Nanobody mutations at the surface of a DUF6884 protein

The target is a DUF6884 domain-containing protein from Bacillales, or possibly one domain of it: MKIALISCTKKKRSYPCAAKEMYESSSLFTKAVAFVEKKGYDDWFILSAKYGLLPKDMVIDPYDVTLNQMKAPEIIAWSEKVFQQLKAIHPTEVDFFAGKKYRHYLIPMLESQGIRCRVPLQGMKIGEQLEFYNKALNEIHS

The starting binder is this nanobody, numbered sequentially along the chain: QVQLVESGGGLVQAEGSLRLSCLVSGDISGVILMGWYRQAPGKQREFVARILSSGKTKYADSVRGRFTISKDNSKKTLYLQMGSLQPEDTAVYYCRLVSWGEYWGQGTQVTVSS

Co-folded model of the target and the binder:
Amino acid sequence: MKIALISCTKKKRSYPCAAKEMYESSSLFTKAVAFVEKKGYDDWFILSAKYGLLPKDMVIDPYDVTLNQMKAPEIIAWSEKVFQQLKAIHPTEVDFFAGKKYRHYLIPMLESQGIRCRVPLQGMKIGEQLEFYNKALNEIHS
Amino acid sequence: QVQLVESGGGLVQAEGSLRLSCLVSGDISGVILMGWYRQAPGKQREFVARILSSGKTKYADSVRGRFTISKDNSKKTLYLQMGSLQPEDTAVYYCRLVSWGEYWGQGTQVTVSS
């Protein structure tokens, strides 16, 4: 089972909605979702600072917790919780569309269990990622 | 504050069938997956099957093709349909729910006689 993980964003809707809709004001998030849905992953999830591993269709309330406000011990604790949630899914491969704080501690934990992890856009700045998604989505649609 | 109650266990002859149910009560917001585990006497608890909130399933190799996991969201119930049962399937079967926390049922005994 190959899955994709997309990190949440700071910009959130002001009312309860499905998790995939909560972050739709972010162009980076919406393009990542569109790309992931075209690439044929078996499933995808949101990495949420508040909820950990978050199913895309779950209705959630808006929140203002972010990993950017957390220190390393808190990020490690969050990563350990998400790691346990992912183990219960039993994935074989995980692709990250997520910032470094969301993946830095989590990837070694997953790899210790034989789960293959990739960061397809590793090393790209935000503008380069947006350009990548724009090009890839135009090629898929055209 | 989630409670899981299994039912449907019992004594069955080899090659027989059983259907296990797991009724979920309490707040089910945040459910990522549900699953079945089993523990035979003197052995470690082992994975049997799980179903994601999306409906995607996974089975242990030892039960694939014989067991089917399913759920009914309207009844808050998880099912395990077990077919072609063998004596080695004898175990206590546990329902599991994973959300922000982890929850287990009390278990239901399945005994397969030759």

All structures and binding effects described here are predicted by computation, and none has been measured.

The first design mutates the binder's Trp100, in CDR3, to Glu, and predicted affinity is far lower. The tryptophan packs against the target's Tyr51, whereas the glutamate version yields no reliable model of the complex. A negative charge may be poorly tolerated beside that aromatic ring, so the starting design stays.

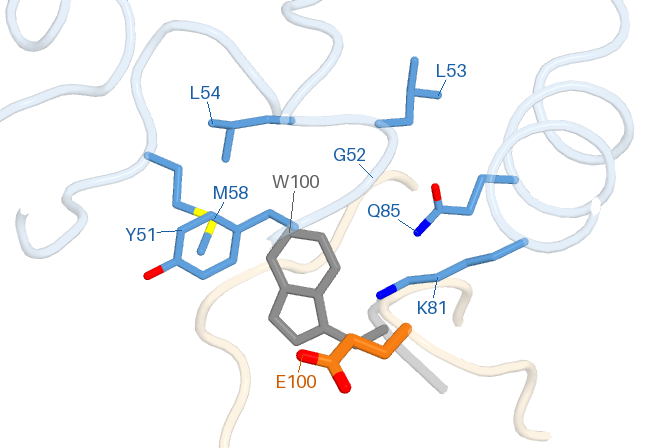
Trp100 to Glu near the target's Tyr51 and Lys81, with the old side chain in gray, the new one in orange and target residues in blue. Only one of the repeated predictions is pictured each time, with dashes for its possible hydrogen bonds; the text follows the consensus of the predictions, so the two can differ.

Mutating Ser53 to Thr in CDR2 makes the modelled interaction stronger. Both residues only graze the target's Pro55, so the contacts do not explain the gain. Threonine keeps the hydroxyl and adds a methyl group, which might steady the loop. This becomes the best design so far.

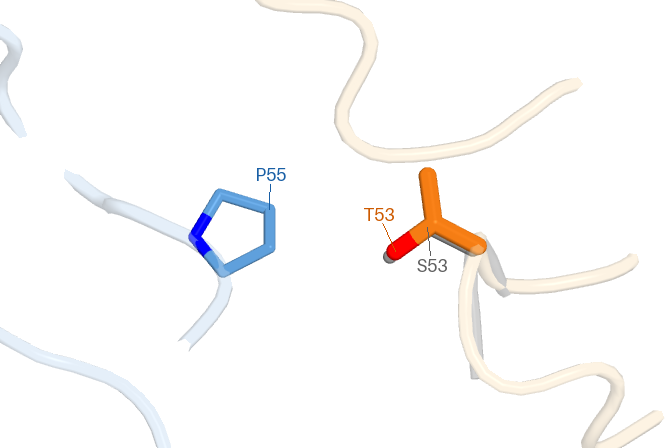
Ser53 to Thr beside the target's Pro55.

With Leu33 to Met in CDR1, the binder is predicted to bind worse. Either side chain rests on Ala88 and Ile89 in a target helix. Since the partners are unchanged, one possible reason is that branched leucine fits this nonpolar patch more snugly than flexible methionine. Leu33 remains.

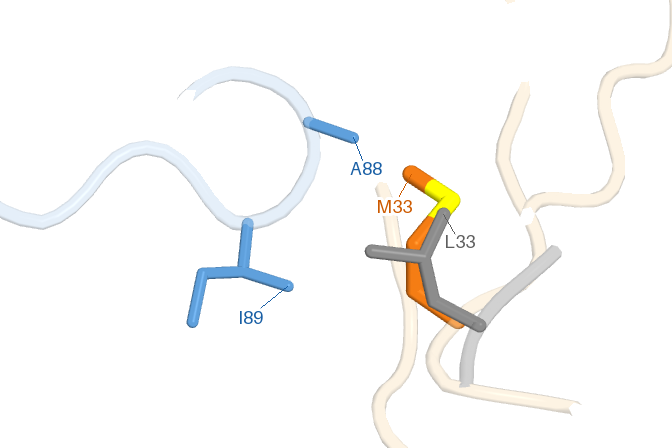
Leu33 to Met with the target's Ala88 and Ile89.

The next design combines Gly30 to Leu in CDR1 with Arg96 to Lys in CDR3, and it scores above the best design so far. Glycine hardly reaches the target's Met58, but leucine packs against both Met58 and Tyr51. Position 96 just brushes the target's Ala88 before and after, and a hydrogen bond from the binder's Trp100 backbone to the target's Lys81 is lost. The added hydrophobic packing is a plausible benefit, although this comparison cannot separate the mutations. Both are carried forward.

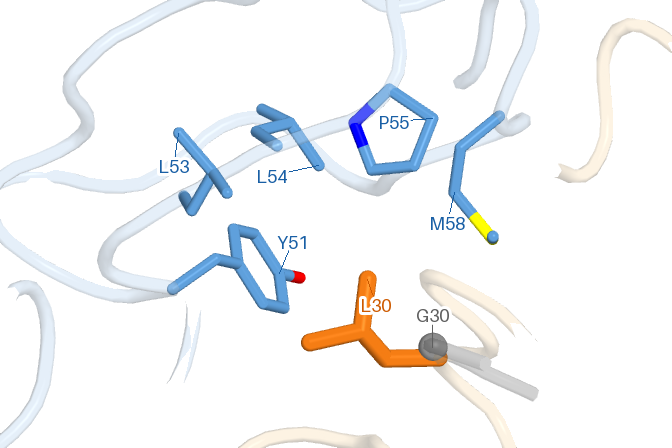
Gly30 to Leu near the target's Tyr51 and Met58.

Trp100 to Phe is expected to reduce affinity. In the best design so far, tryptophan lies against the target's Tyr51, Gly52 and Lys81, and phenylalanine keeps Tyr51 and Lys81 but leaves Gly52. The new ring is smaller and has no polar group, which may be a poor combination at this site. Tryptophan is retained.

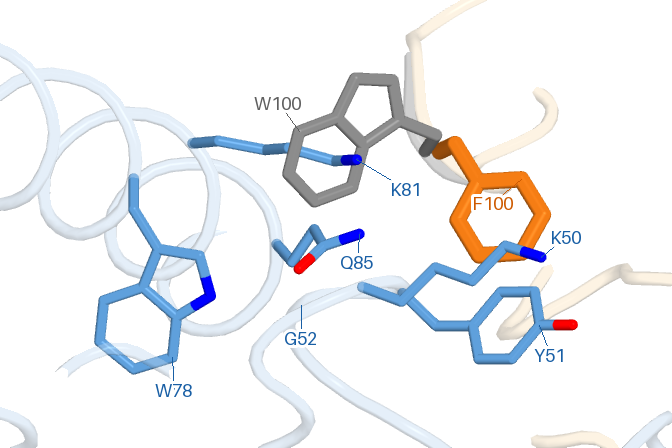
Trp100 to Phe among the target's Tyr51, Gly52 and Lys81.

Predicted affinity is higher when Arg50 in CDR2 is mutated to Tyr. Like arginine, tyrosine packs on the target's Ile89 and hydrogen bonds to its backbone, and it also reaches the target's Met1. Nearby, the binder's Leu52 gains contact with the target's Phe45 and Thr53 settles onto the target's Pro55, while the binder's Val98 leaves the target's Gln85. A neutral ring probably suits these hydrophobic neighbours better than a charged group, and its hydroxyl can still donate a hydrogen bond. Tyr50 joins the best design so far.

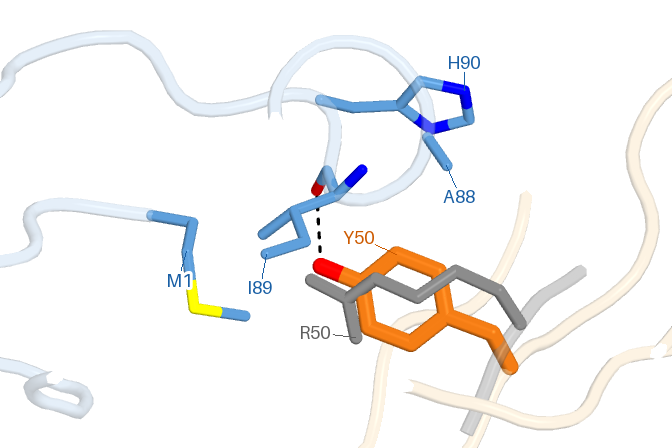
Arg50 to Tyr with the target's Met1, Ile89 and His90.

The design with Ile32 to His in CDR1 scores far below the best design so far. Isoleucine sits against the target's Leu53, Pro55 and Gln85, and with histidine the binder cannot be placed with any certainty. A flat, polar ring is likely a poor substitute for a compact aliphatic group on this largely nonpolar surface. The mutation is dropped.

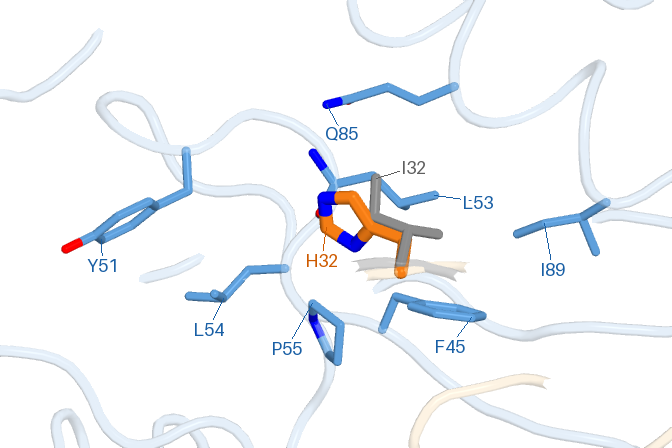
Ile32 to His, laid onto the earlier design's pose, near the target's Leu53, Pro55 and Gln85.

For Leu33 to Ser, the modelled interaction gets weaker. Leucine covers the target's Ala88 and Ile89, while serine makes only glancing contact with Ile89. The binder's Leu52 also loses the target's Phe45. Together with the methionine result, this suggests that position 33 needs both hydrophobic bulk and a suitable shape, and leucine stays.

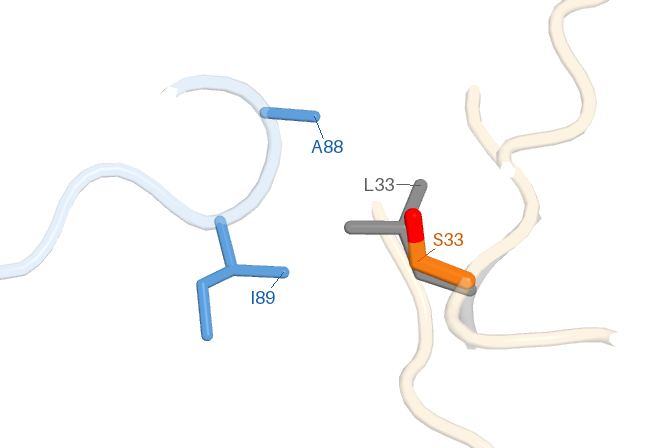
Leu33 to Ser beside the target's Ala88 and Ile89.

Trp100 to Gln leaves predicted affinity about the same. Tryptophan packs on the target's Tyr51 and Lys81 and, in the current model, bonds to Lys81 through its own backbone. Glutamine still packs on Tyr51 and forms hydrogen bonds to the Tyr51 backbone and to Lys81, while the binder's Leu30 regains contact with Tyr51. Polar bonding seems to compensate for the missing ring. Glutamine is nearly the same shape as glutamate, which points to charge as the likely problem in the first design. With no clear gain, Trp100 is kept.

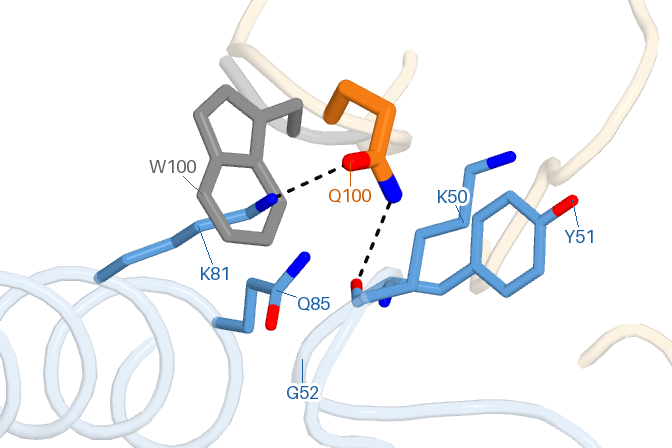
Trp100 to Gln with the target's Tyr51 and Lys81.

Reverting Leu30 to Gly gives a design predicted to bind worse. Packing on the target's Met58 dwindles to a faint touch, and the binder's Leu52 comes away from the target's Phe45. Because Lys96 stays in place, this design isolates position 30 and shows that leucine contributes in its own right, probably by covering nonpolar surface. Leu30 is kept.

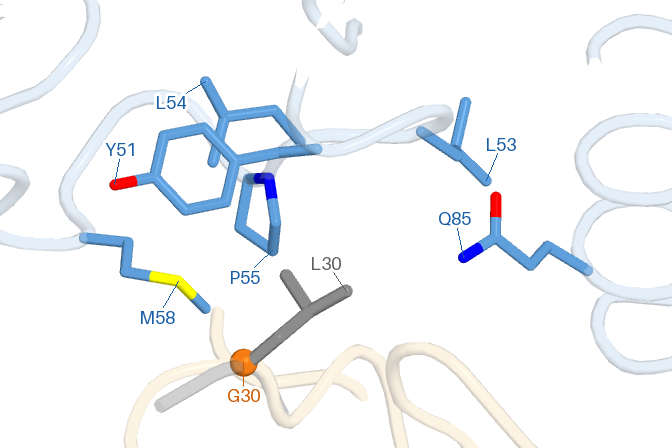
Leu30 to Gly near the target's Tyr51 and Met58.

Trp100 to His is expected to enhance affinity. Histidine preserves the packing on the target's Tyr51 and Lys81, and a side-chain hydrogen bond to Lys81 replaces the one made by the tryptophan backbone. The binder's Leu30 also picks up Tyr51. Histidine may do well because it unites a flat ring, which glutamine lacks, with a hydrogen bond acceptor, which the phenylalanine and tryptophan side chains lack. This is now the best design so far.

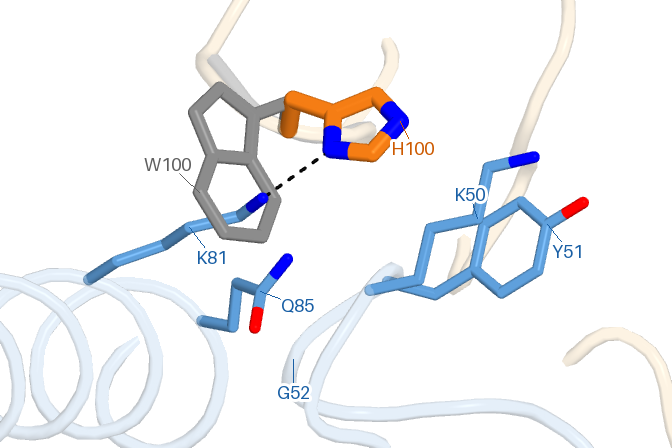
Trp100 to His with the target's Tyr51 and Lys81.

When Ile32 is mutated to Phe, the modelled interaction gets much weaker. Phenylalanine still meets the target's Leu53 and Pro55 but exchanges Gln85 for Ile89. Elsewhere, the binder's Tyr50, Leu52 and Val98 lose contact with the target's Met1, Asp43 and Ala88, respectively, as though the larger side chain were wedging the surfaces apart. Polar and nonpolar rings both fare badly here, so shape is the likely constraint. Ile32 stays.

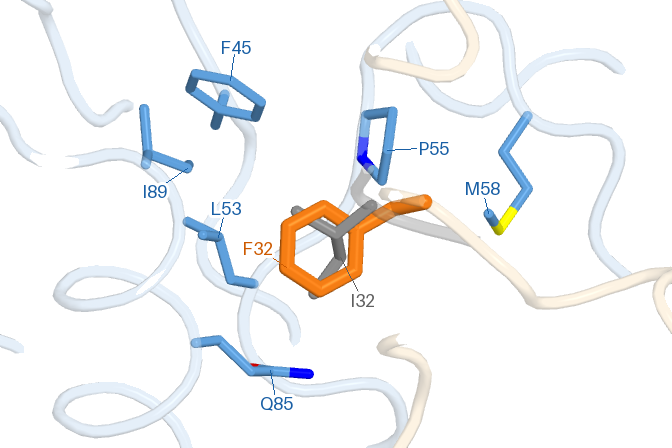
Ile32 to Phe among the target's Leu53, Pro55, Gln85 and Ile89.

A design pairing Leu30 to Gly with Lys96 to Arg has far lower predicted affinity. Glycine gives up the packing on the target's Tyr51 and Met58, and the binder's Leu52 and Thr53 slip off the target's Ile89 and Pro55, respectively. Arginine, like lysine, scarcely meets the target's Ala88. The drop is greater than for Leu30 to Gly alone, hinting that Lys96 matters, but its contacts offer no reason and position 100 has changed since that comparison. Neither reversion is adopted.

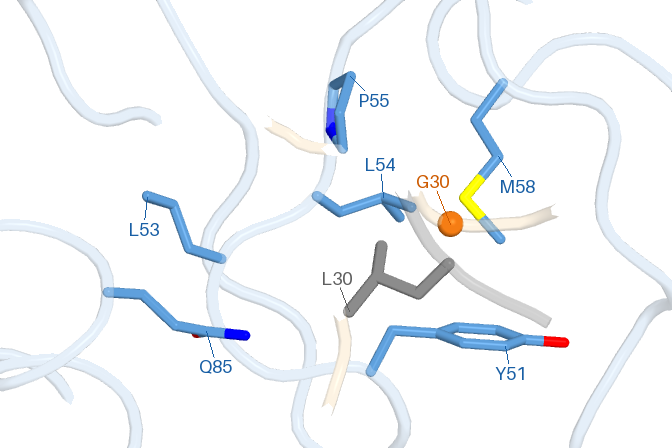
Leu30 to Gly with the target's Tyr51, Pro55 and Met58.

Leu30 to Phe scores about level with the best design so far. The ring keeps leucine's contacts with the target's Tyr51 and Met58 and adds the target's Leu54, but the binder's Tyr50 and Leu52 lose the target's Met1 and Asp43, respectively. These gains and losses may cancel. Position 30 appears to have room for a larger hydrophobic group, though leucine remains in place.

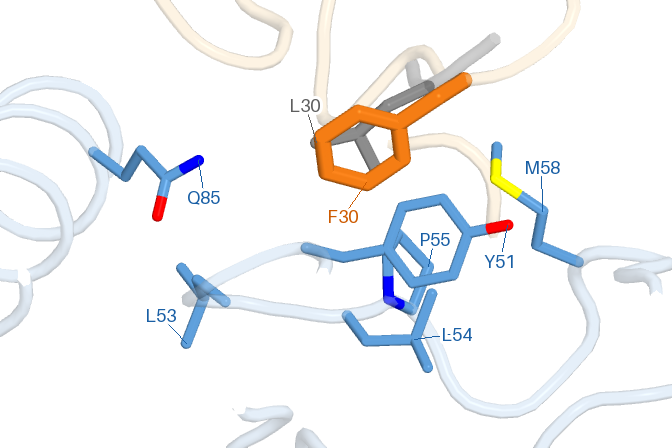
Leu30 to Phe near the target's Tyr51, Leu54 and Met58.

With Tyr50 to Ile in CDR2 and Val98 to Pro in CDR3, the binder is predicted to bind far worse. Beforehand, tyrosine packs on the target's Met1 and Ile89 and bonds to the Ile89 backbone, and valine rests on the target's Ala88. Afterwards, no dependable binding arrangement emerges. An isoleucine side chain cannot form that hydrogen bond, and proline may distort CDR3, but either or both could be responsible. Both mutations are discarded.

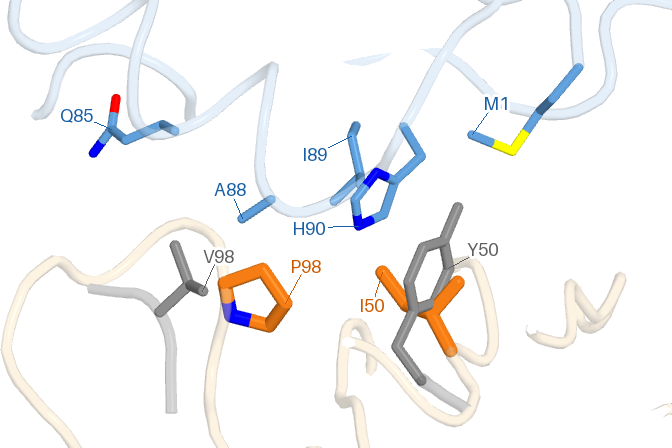
Tyr50 to Ile and Val98 to Pro near the target's Met1, Ala88 and Ile89.

The best design overall carries Gly30 to Leu, Arg50 to Tyr, Ser53 to Thr, Arg96 to Lys and Trp100 to His. It scores far above the starting nanobody, and its interface is predicted with confidence. Its sequence is: QVQLVESGGGLVQAEGSLRLSCLVSGDISLVILMGWYRQAPGKQREFVAYILTSGKTKYADSVRGRFTISKDNSKKTLYLQMGSLQPEDTAVYYCKLVSHGEYWGQGTQVTVSS

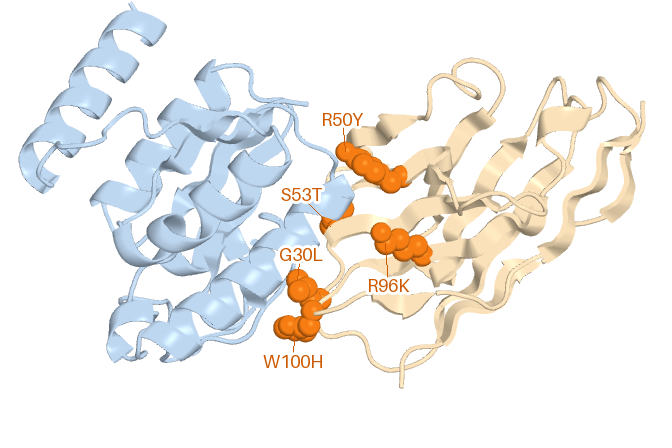
The whole final complex, with the target in pale blue, the binder in pale orange and the side chains that differ from the start as orange spheres.

For this target, the predictions favor closely fitted hydrophobic side chains with neutral hydrogen bonding groups beside them. In CDR1, they favor Ile32 against the target's Leu53, Pro55 and Gln85, Leu33 against its Ala88 and Ile89, and leucine or phenylalanine at position 30 over its Tyr51 and Met58. In CDR2, they favor Tyr50, which both packs on the target's Ile89 and bonds to its backbone, and Thr53 beside the target's Pro55. In CDR3, they favor His100, a small polar ring that lies on the target's Tyr51 and bonds to its Lys81. Lys96 is worth keeping, although its separate role is uncertain.

Other modelled contacts are untested by mutation. The binder's Leu52 packs on the target's Met1, Asp43, Phe45 and Ile89, Lys56 on its Asp42, and framework Phe47 on its His90. The binder's Ser54, Lys58 and Ser99 backbone hydrogen bond to the target's Asp43, His90 backbone and Gln85, respectively.

Above all, the predictions argue against rings at binder position 32, glutamate at 100, and Ile50 combined with Pro98. They also disfavor glycine at 30, especially alongside Arg96, methionine or serine at 33, and phenylalanine at 100.